# Side-chain replacements in a minibinder against sigma factor SigI

The target is RNA polymerase sigma factor SigI from Thermoactinomycetaceae, possibly a single domain of it.

Target sequence: MFQGTDLERRVLQVQGTDSPEQRDELLRELEPDVRRIASRICRRVITRQDDEYIVAYKGMDEAIKSFSPHHKASFLSFAYKVIQRRLVDYFRQEAKYQRVVPFSGPGVREEESYHPEIVAQSFERHKKEEIMQMRRSEIEIFKEALERHGITLTELVKKSPKHRDTRENLFQVAKTLVSDEQLLRQFYRQRKSDKNMAEKLGLHRRTLSRHRTYLIALTILVVEDLTLMRSYVGL

Starting binder: SRNRGRDRPLTPEEQREFEKLVEQVKQAARVMLNLFPGGTSLERLKQFFLRVLAAYDLGLSQVDIIMDAVEEQYNEFMEEAAN

The predicted pose of the binder on its target:
């Protein structure tokens, strides 16, 4: 069966021939992968017109040149790490040149965007999972997370608060919850509103109980790191 | 620029997966519209789904089909809000 190793054979062949034409052909075939990897790392759609695309494209080229058959990881897993490093470096330089904190909120961490330990696990067990994960959308992840809390999308729509003032208040409550990991874990364990919890959140306990489903949904956006949905809703 | 990566016809399995994706996007659009009703626009909703769909290897015609489905859900939501 050649399907699972065909790309790796081509990368090694291109390394061995040192042919610019063959490398360019391989890069063209990998362009969809470059866009997908860049989009996943940047947590937004990356097109050929974005500076991030150029950074990612150069990272893929570097990965082709530096891939080793001694690595336990697949080529695409290796390429992901190379591209991620280059994009993190790019973002760090962009922040330096702007000399401005992007926002003043406590949710912004100047160095948190490059936590490499997230990728430190066994490469071989994750090879297939990483490719499948790159194909999953945030919506699918959100739905599964809701289901783990016993919530369906239909229930969420029905139970979402209708008044704007209520939603805006609950957005602030959700921000409080996600900024304090200990408080969030306590919130997830509550069945009914806890008077102590409600007081910490600045809510009447009936209000907390009534809107628990919506609050869980908002916190999932942060817990599951669903950056696109977070950007859309303003969290 | 054109999408060059996916010119071949879909297999029956790929077609079924695409149709499932379209239905999932419709459902997700209703959720997104209800989660943030105060400031949404069709343009923001489409931009959100373009970003989500970057996780998929889709051709231009597939993206167009999905954006049409998103617009349908937006229009239905806005009509319900007007009534």
């Amino acid at each position: 069966m050649f399907q699972g190793t065909d790309l790796e054979r081509r990368v090694l062949q291109v390394q061995g021939t040192d042919s610019p034409e063959q490398r360019d052909e391989l890069l063209r075939e990998l362009e969809p992968d470059v866009r997908r990897i860049a989009s996943r790392i940047c947590r937004r759609v990356i097109t050929r017109q974005d500076d991030e695309y150029i950074v990612a494209y150069k990272g893929m080229d570097e990965a082709i040149k530096s891939f080793s058959p001694h690595h336990k990881a697949s080529f695409l897993s290796f390429a992901y790490k190379v591209i991620q490093r280059r994009l993190v470096d790019y973002f760090r330089q962009e922040a330096k040149y702007q000399r401005v904190v992007p926002f003043s909120g406590p949710g912004v961490r100047e160095e948190e965007s490059y936590h490499p330990e997230i990728v430190a696990q066994s490469f071989e067990r994750h090879k297939k999972e990483e490719i499948m994960q790159m194909r999953r959308s945030e919506i699918e992840i959100f739905k599964e997370a809701l289901e783990r809390h016993g919530i369906t999308l239909t229930e969420l729509v029905k139970k979402s608060p209708k008044h704007r003032d209520t939603r805006e208040n609950l957005f602030q409550v959700a921000k409080t919850l996600v900024s304090d990991e200990q408080l969030l874990r306590q919130f997830y364990r509550q069945r009914k509103s806890d008077k102590n919890m409600a007081e910490k959140l600045g809510l009447h306990r009936r209000t907390l109980s009534r809107h628990r489903t919506y609050l869980i949904a908002l916190t999932i956006l942060v817990v599951e790191d669903l950056t696109l949905m977070r950007s859309y809703v303003g969290l | 620029s054109r999408n060059r990566g996916r010119d071949r016809p879909l297999t029956p399995e790929e077609q079924r997966e695409f149709e499932k994706l379209v239905e999932q996007v419709k459902q997700a659009a209703r959720v997104m519209l209800n989660l943030f009703p105060g400031g949404t626009s069709l343009e923001r909703l489409k931009q959100f789904f373009l970003r989500v769909l970057a996780a998929y290897d889709l051709g231009l015609s597939q993206v167009d089909i999905i954006m049409d489905a998103v617009e349908e859900q937006y229009n239905e939501f806005m009509e319900e809000a007007a009534n």

All structures and outcomes here are computed predictions, with no experimental check.

## 1. R51→L and V52→M

Binder residues R51 and V52, in helix 2, both rest against target L228. Replacing them with leucine and methionine is predicted to be tolerated, without gain, so the starting design remains the parent, the best design so far.

In a shifted pose, both still meet target L228, and the longer methionine also reaches target S137, E138 and I139. Touching more surface apparently need not mean fitting better.

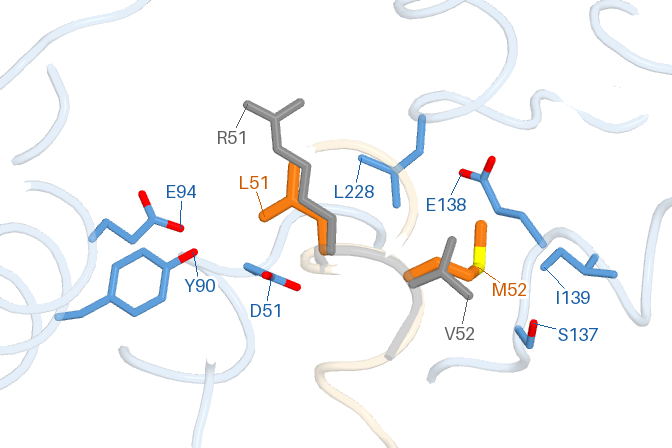
R51→L and V52→M, with old side chains in gray, new ones in orange, and target residues, including S137, I139 and L228, in blue. Here and below, any dashes link polar atoms that lie close in one sampled model; the text follows the consensus of the predictions, so the two can differ.

## 2. A54→N and A55→Q

In binder helix 2, A54 has no stable contact and A55 only grazes target M134 and R135. With both replaced, the modelled interaction is about as strong, and the parent stays.

Neither new amide finds a lasting partner, which may explain the flat result. As the pose shifts, binder V31 gains target F142 while binder Q27 loses target L153.

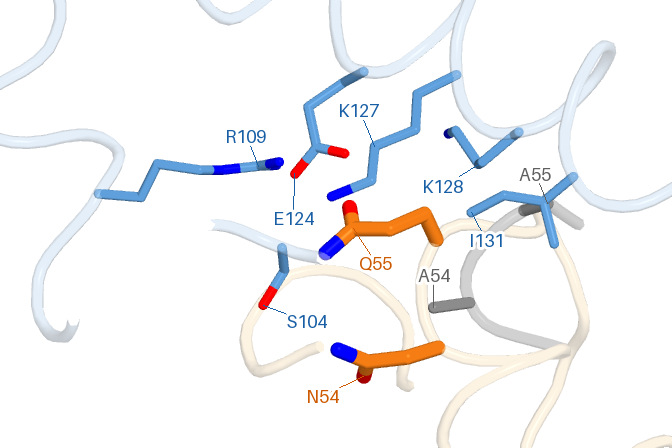
A54→N and A55→Q, with target residues including E124, K127, K128 and I131.

## 3. L35→V and D57→A

Binder L35, in helix 1, lies against target L156 and Y214 and makes a backbone hydrogen bond to the latter. Binder loop residue D57 has no regular partner. By the model, the candidate is about as likely to bind as the parent, and it is set aside.

Valine preserves leucine's contacts, so a smaller aliphatic side chain seems adequate here.

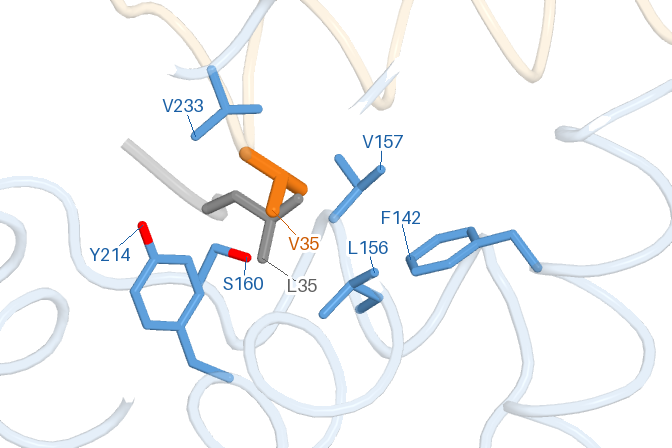
L35→V among target F142, L156, V157, S160, Y214 and V233.

## 4. V31→F and L50→M

Binder V31, in helix 1, touches target L153 and V157, whereas binder L50, in helix 2, makes no consistent contact. The pair is computed to be neutral and is not kept.

The binder adopts a different pose, with F31 against target F142, L156 and A217. This hydrophobic patch seems to accommodate a ring through rearrangement, with no net benefit.

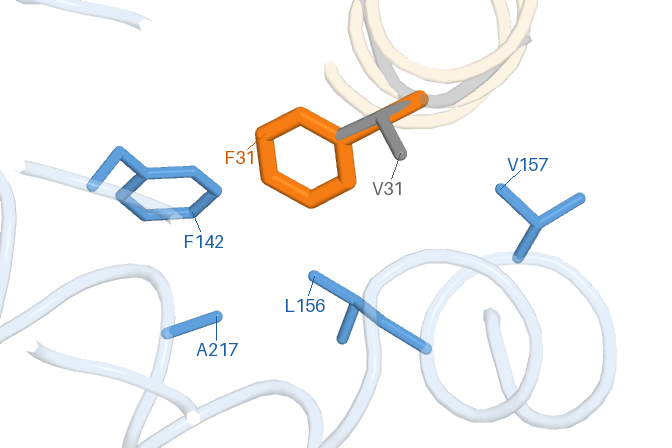
V31→F beside target F142, L156, V157 and A217.

## 5. M32→Y

Binder M32 extends from helix 1 onto target M229 and Y232. Tyrosine here is predicted to be damaging, so methionine stays.

The model cannot place this candidate reliably, leaving no new contacts to interpret. Plausibly, a flexible, nonpolar chain fits where a rigid ring with a hydroxyl cannot.

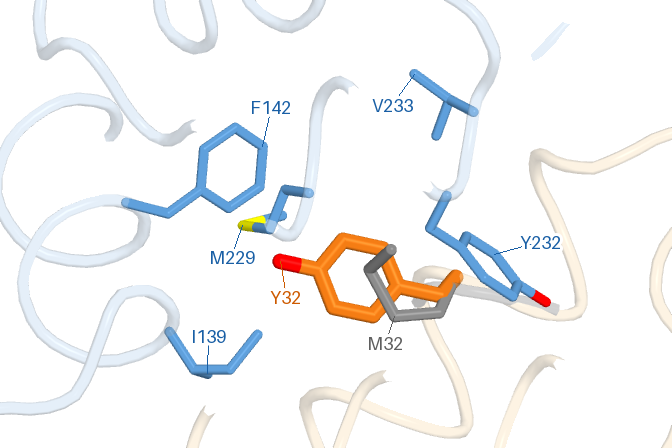
M32→Y laid onto the parent's pose, with target I139, F142, M229, Y232 and V233.

## 6. P37→V and R44→V

Binder loop residue P37 leans on target R167, and binder R44, in helix 2, hydrogen-bonds to the backbone of target Y232. Valine at both sites leaves predicted binding much the same, and the parent is retained.

Binder V37 touches target R167, E168 and F171, and binder V44 sits against target Y232. The shifted pose also drops the hydrogen bonds from binder L35 and T40, so added packing may just offset lost polar contacts.

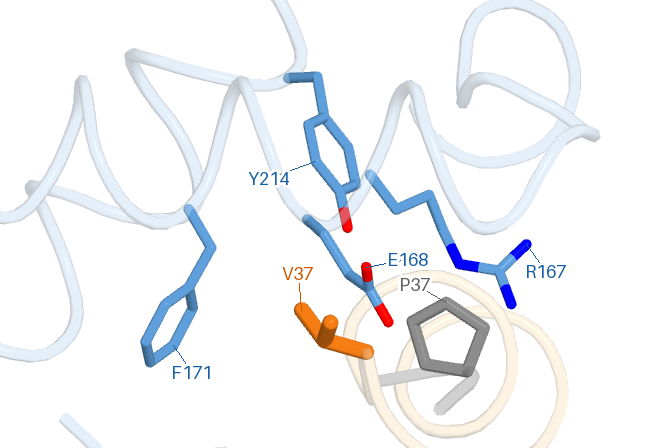
P37→V near target R167, E168, F171 and Y214.

## 7. V31→L and V52→K

Binder V31 contacts target L153 and V157, and binder V52 contacts target L228. These replacements are predicted to be tolerated but offer no advantage, so neither is carried forward.

Binder L31 only brushes the target, while K52 hydrogen-bonds to target S137. Position 52 seems to border polar and nonpolar surface, which would explain why it accepts both lysine and methionine.

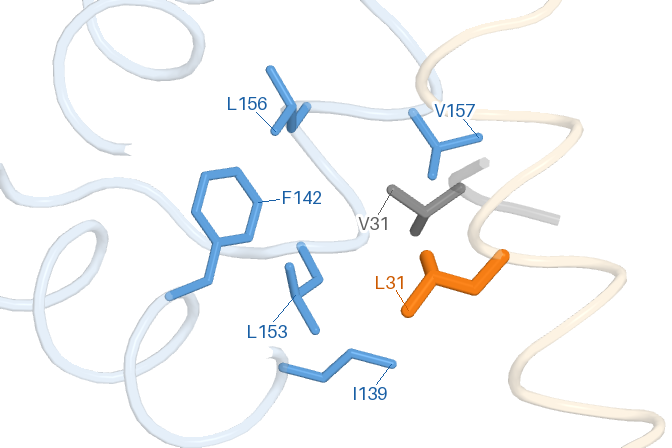
V31→L with target I139, F142, L153, L156 and V157.

## 8. V63→I and F77→Y

Binder V63 and F77 lie in helix 3, neither in steady contact with the target. The modelled interaction gets stronger with these replacements, and the candidate becomes the parent.

Binder I63 still has no partner, and Y77 merely skims target R167. The pose shifts and binder L35 gains target F142, but the contacts do not really explain the improvement or show which replacement matters.

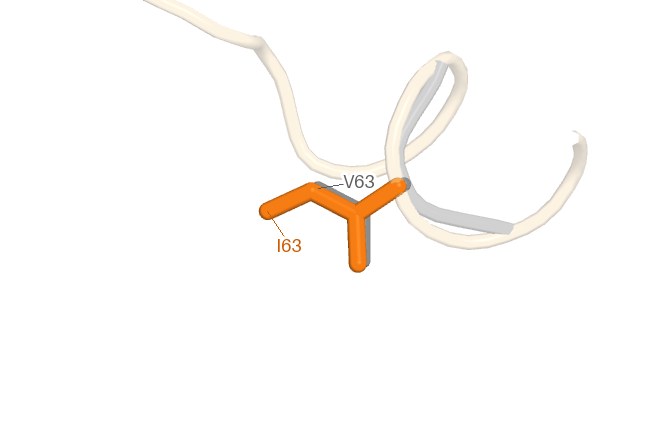
V63→I, with no target residue near enough to draw.

## 9. F48→W

Binder F48, in helix 2, nestles against target L228, M229 and Y232. Tryptophan is computed to be strongly unfavorable and is rejected.

It keeps those neighbors and even adds a hydrogen bond to the backbone of target L228. However, the pose moves and binder R51 loses that same leucine. The larger ring probably wedges apart a closely fitted region, though the contacts alone hardly account for so large a loss.

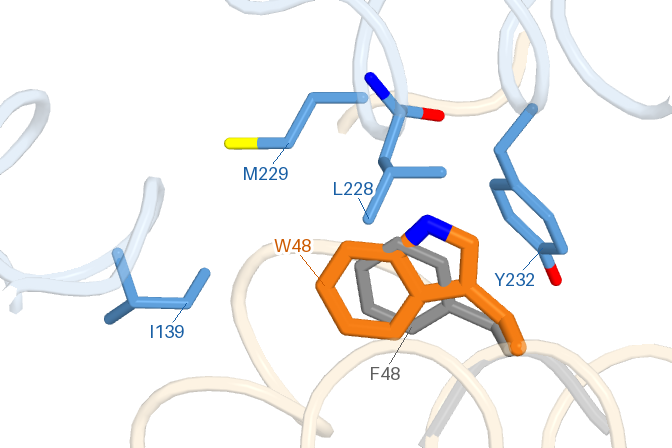
F48→W against target I139, L228, M229 and Y232.

## 10. G39→P and L60→D

Binder loop residue G39 lightly touches target R164, and binder L60, in helix 3, has no settled contact. This candidate is more likely to bind, by the model, and takes over as parent.

Binder P39 still only grazes target R164, while D60 meets target R36. In the shifted pose, binder P9 and L10 reach target T47 and V45, respectively. Aspartate suits this arginine-rich stretch of the target, and proline may stiffen the binder's loop, but their effects cannot be separated.

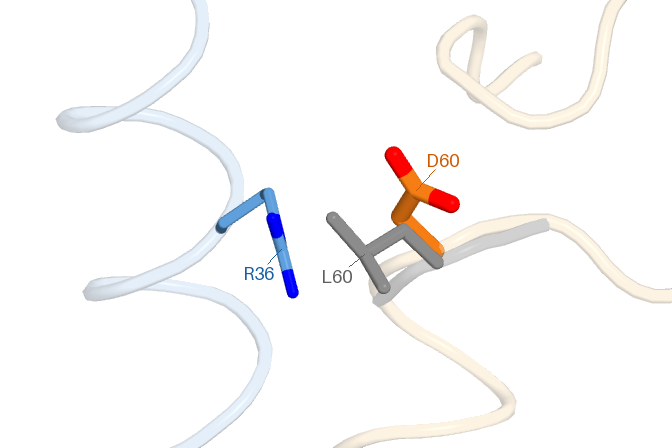
L60→D next to target R36.

## 11. Q62→F

In the parent, Q62 of binder helix 3 rests on target V45. With phenylalanine, the modelled interaction gets weaker, so glutamine is kept.

The ring finds no stable contact, and binder P9 and L10 lose their hold on target T47 and V45 as the pose shifts. A hydrophobic neighbor does not guarantee that an aromatic will fit, and glutamine's slimmer shape may matter here.

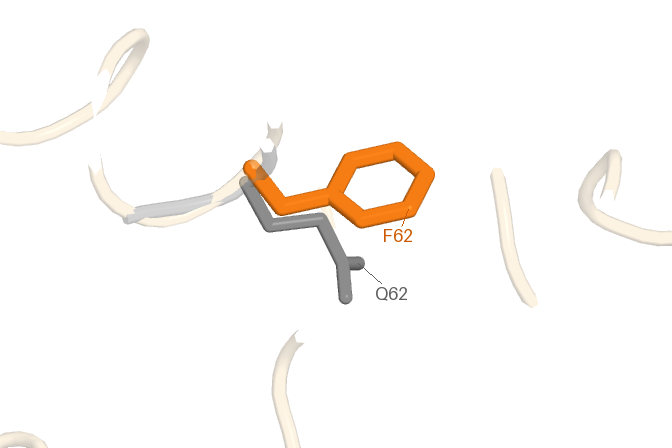
Q62→F, with no target residue within drawing distance.

## 12. P9→E and N34→S

Binder loop residue P9 sits on target T47. Binder N34, in helix 1, lies against target S160 and R167, with hydrogen bonds to target R167 and Y214. The combination is computed to make little difference, and the parent stands.

Binder E9 only skims target T47 and Q49, while S34 keeps a backbone hydrogen bond to target R167. Binder F36 gains a backbone bond to that arginine and L35 picks up target L156, perhaps compensating for the losses.

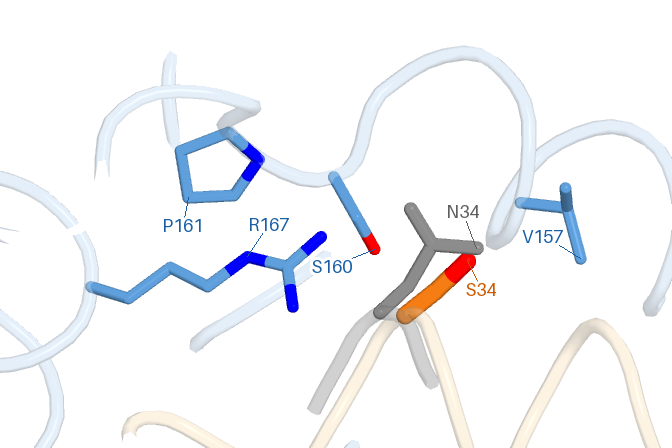
N34→S with target V157, S160, P161 and R167.

## 13. A55→V

Binder A55, in helix 2, now touches target R135 and forms a backbone hydrogen bond with it. Valine is predicted to be advantageous and joins the parent.

It settles against target S137, and binder Q24 gains a hydrogen bond to target E140. A compact, branched side chain may fill this spot better than alanine. Glutamine found no partner here in candidate 2, though that was in a different parent and alongside another replacement.

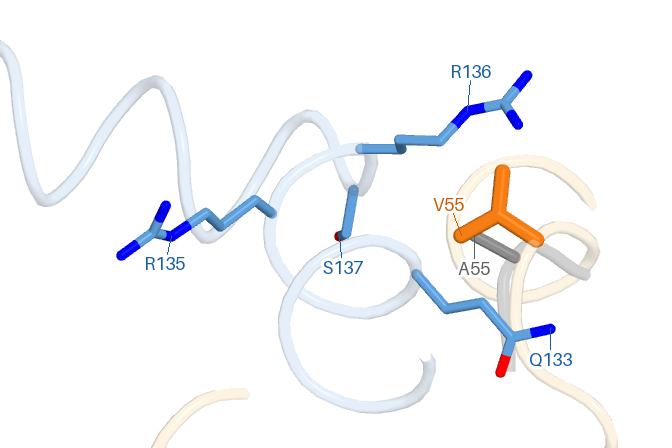
A55→V beside target Q133, R135, R136 and S137.

## 14. Q24→L and N34→S

In binder helix 1, Q24 hydrogen-bonds to target E140, and N34 to target S160, R167 and Y214. The two replacements are computed to be favorable, and both are carried forward.

Binder L24 lies against target I139 and E140, and S34 makes a backbone hydrogen bond to target R167. Binder V31 and L35 also gain packing across target L153, L156 and V157. Better hydrophobic seating of helix 1 is a plausible reason. N34→S was part of a neutral pair in candidate 12, but neither replacement is tested alone, so the gain belongs to the pair.

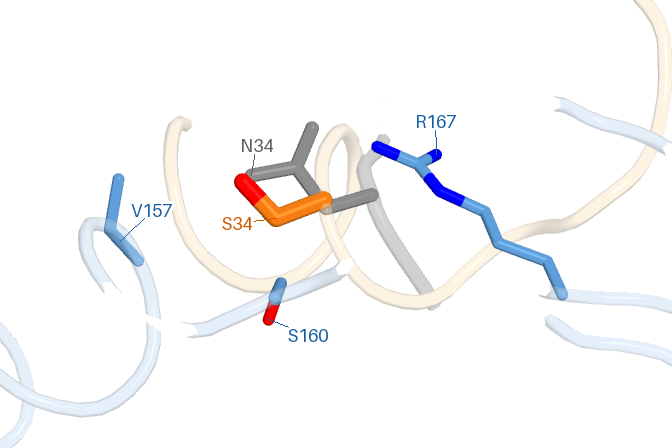
N34→S near target V157, S160 and R167.

## 15. L35→F and S61→Y

Binder L35 contacts target L156 and Y214, while binder S61, in helix 3, brushes target R35, R36, S39 and V45. With aromatics at both positions, the design is less likely to bind, by the model, and the parent is unchanged.

Binder F35 keeps leucine's contacts and adds target A217, but Y61 has no steady partner. The pose shifts, and binder D64 loses its salt bridge with target R36 and its packing against target R40. That loss may underlie the decline, and either ring could be responsible.

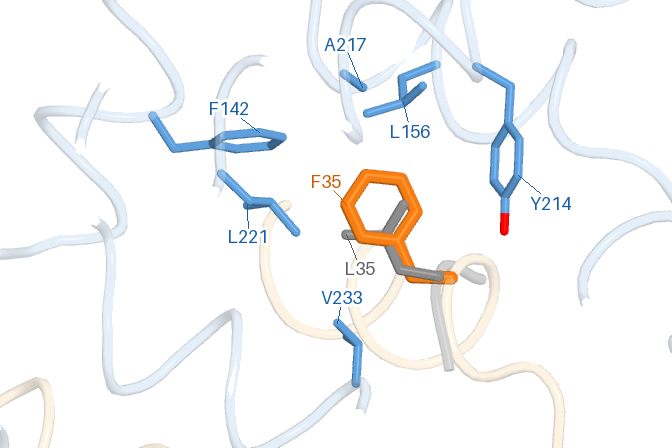
L35→F among target F142, L156, Y214, A217, L221 and V233.

## 16. R2→K and L10→G

In the binder's N-terminal loop, R2 has no lasting contact and L10 only just reaches target V45. Predicted binding weakens, and both replacements are dropped.

Neither new residue holds the target. In the shifted pose, binder D64 again loses target R36 and R40, and binder I65 leaves target S39. Glycine might loosen a segment that helps position helix 3, though the local contacts do not establish this.

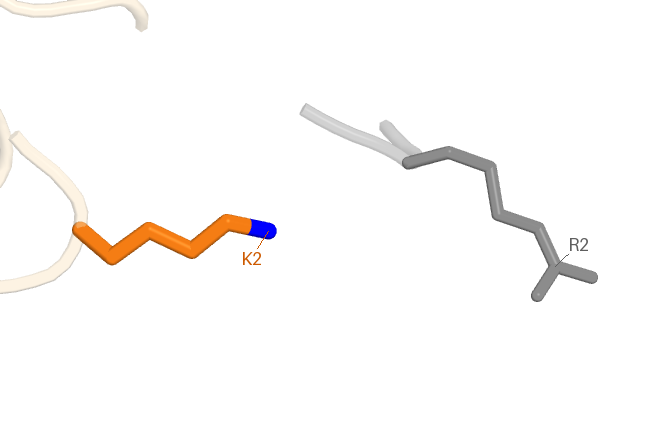
R2→K, with no target residue close enough to show.

## The best design and what the predictions favor

Candidate 14 is the best overall, with a confidently modelled interface and far better predicted binding than the start. It carries Q24→L, N34→S, G39→P, A55→V, L60→D, V63→I and F77→Y.

Final binder: SRNRGRDRPLTPEEQREFEKLVELVKQAARVMLSLFPGPTSLERLKQFFLRVLAVYDLGDSQIDIIMDAVEEQYNEYMEEAAN

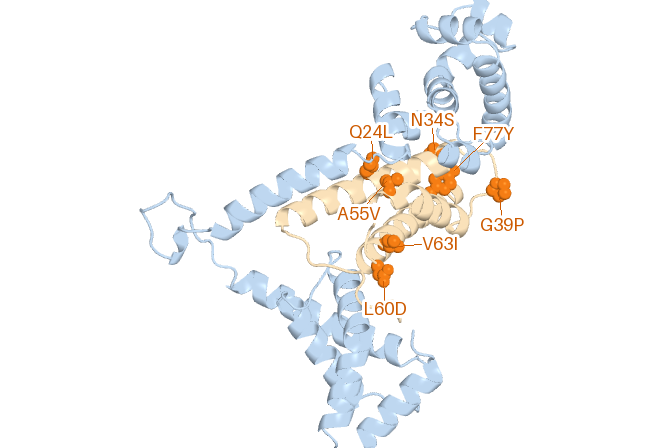
The final complex, with the target in pale blue, the binder in pale orange, and side chains that differ from the start as orange spheres.

The predictions favor a hydrophobic face of carefully sized side chains on binder helices 1 and 2. Binder M32 and F48 cover target M229 and Y232, binder L24, A28 and V52 gather around target I139, and binder V31 and L35 span target L153, L156, V157 and Y214. Binder positions 31 and 52 are fairly permissive, and valine is preferred to alanine at 55.

Around this face, the predictions favor polar complementarity. Binder L33, S34 and F36 make backbone hydrogen bonds to target R167, and binder Y56 bonds to target S137 and E140. On helix 3, binder D64 and D68 form salt bridges with target R36 and R40, while binder Q62 rests on target V45.

The model disfavors tryptophan at binder position 48 most of all, and also tyrosine at 32 and phenylalanine at 62. It likewise argues against L35→F with S61→Y and R2→K with L10→G, both of which separate binder D64 from the target's arginines.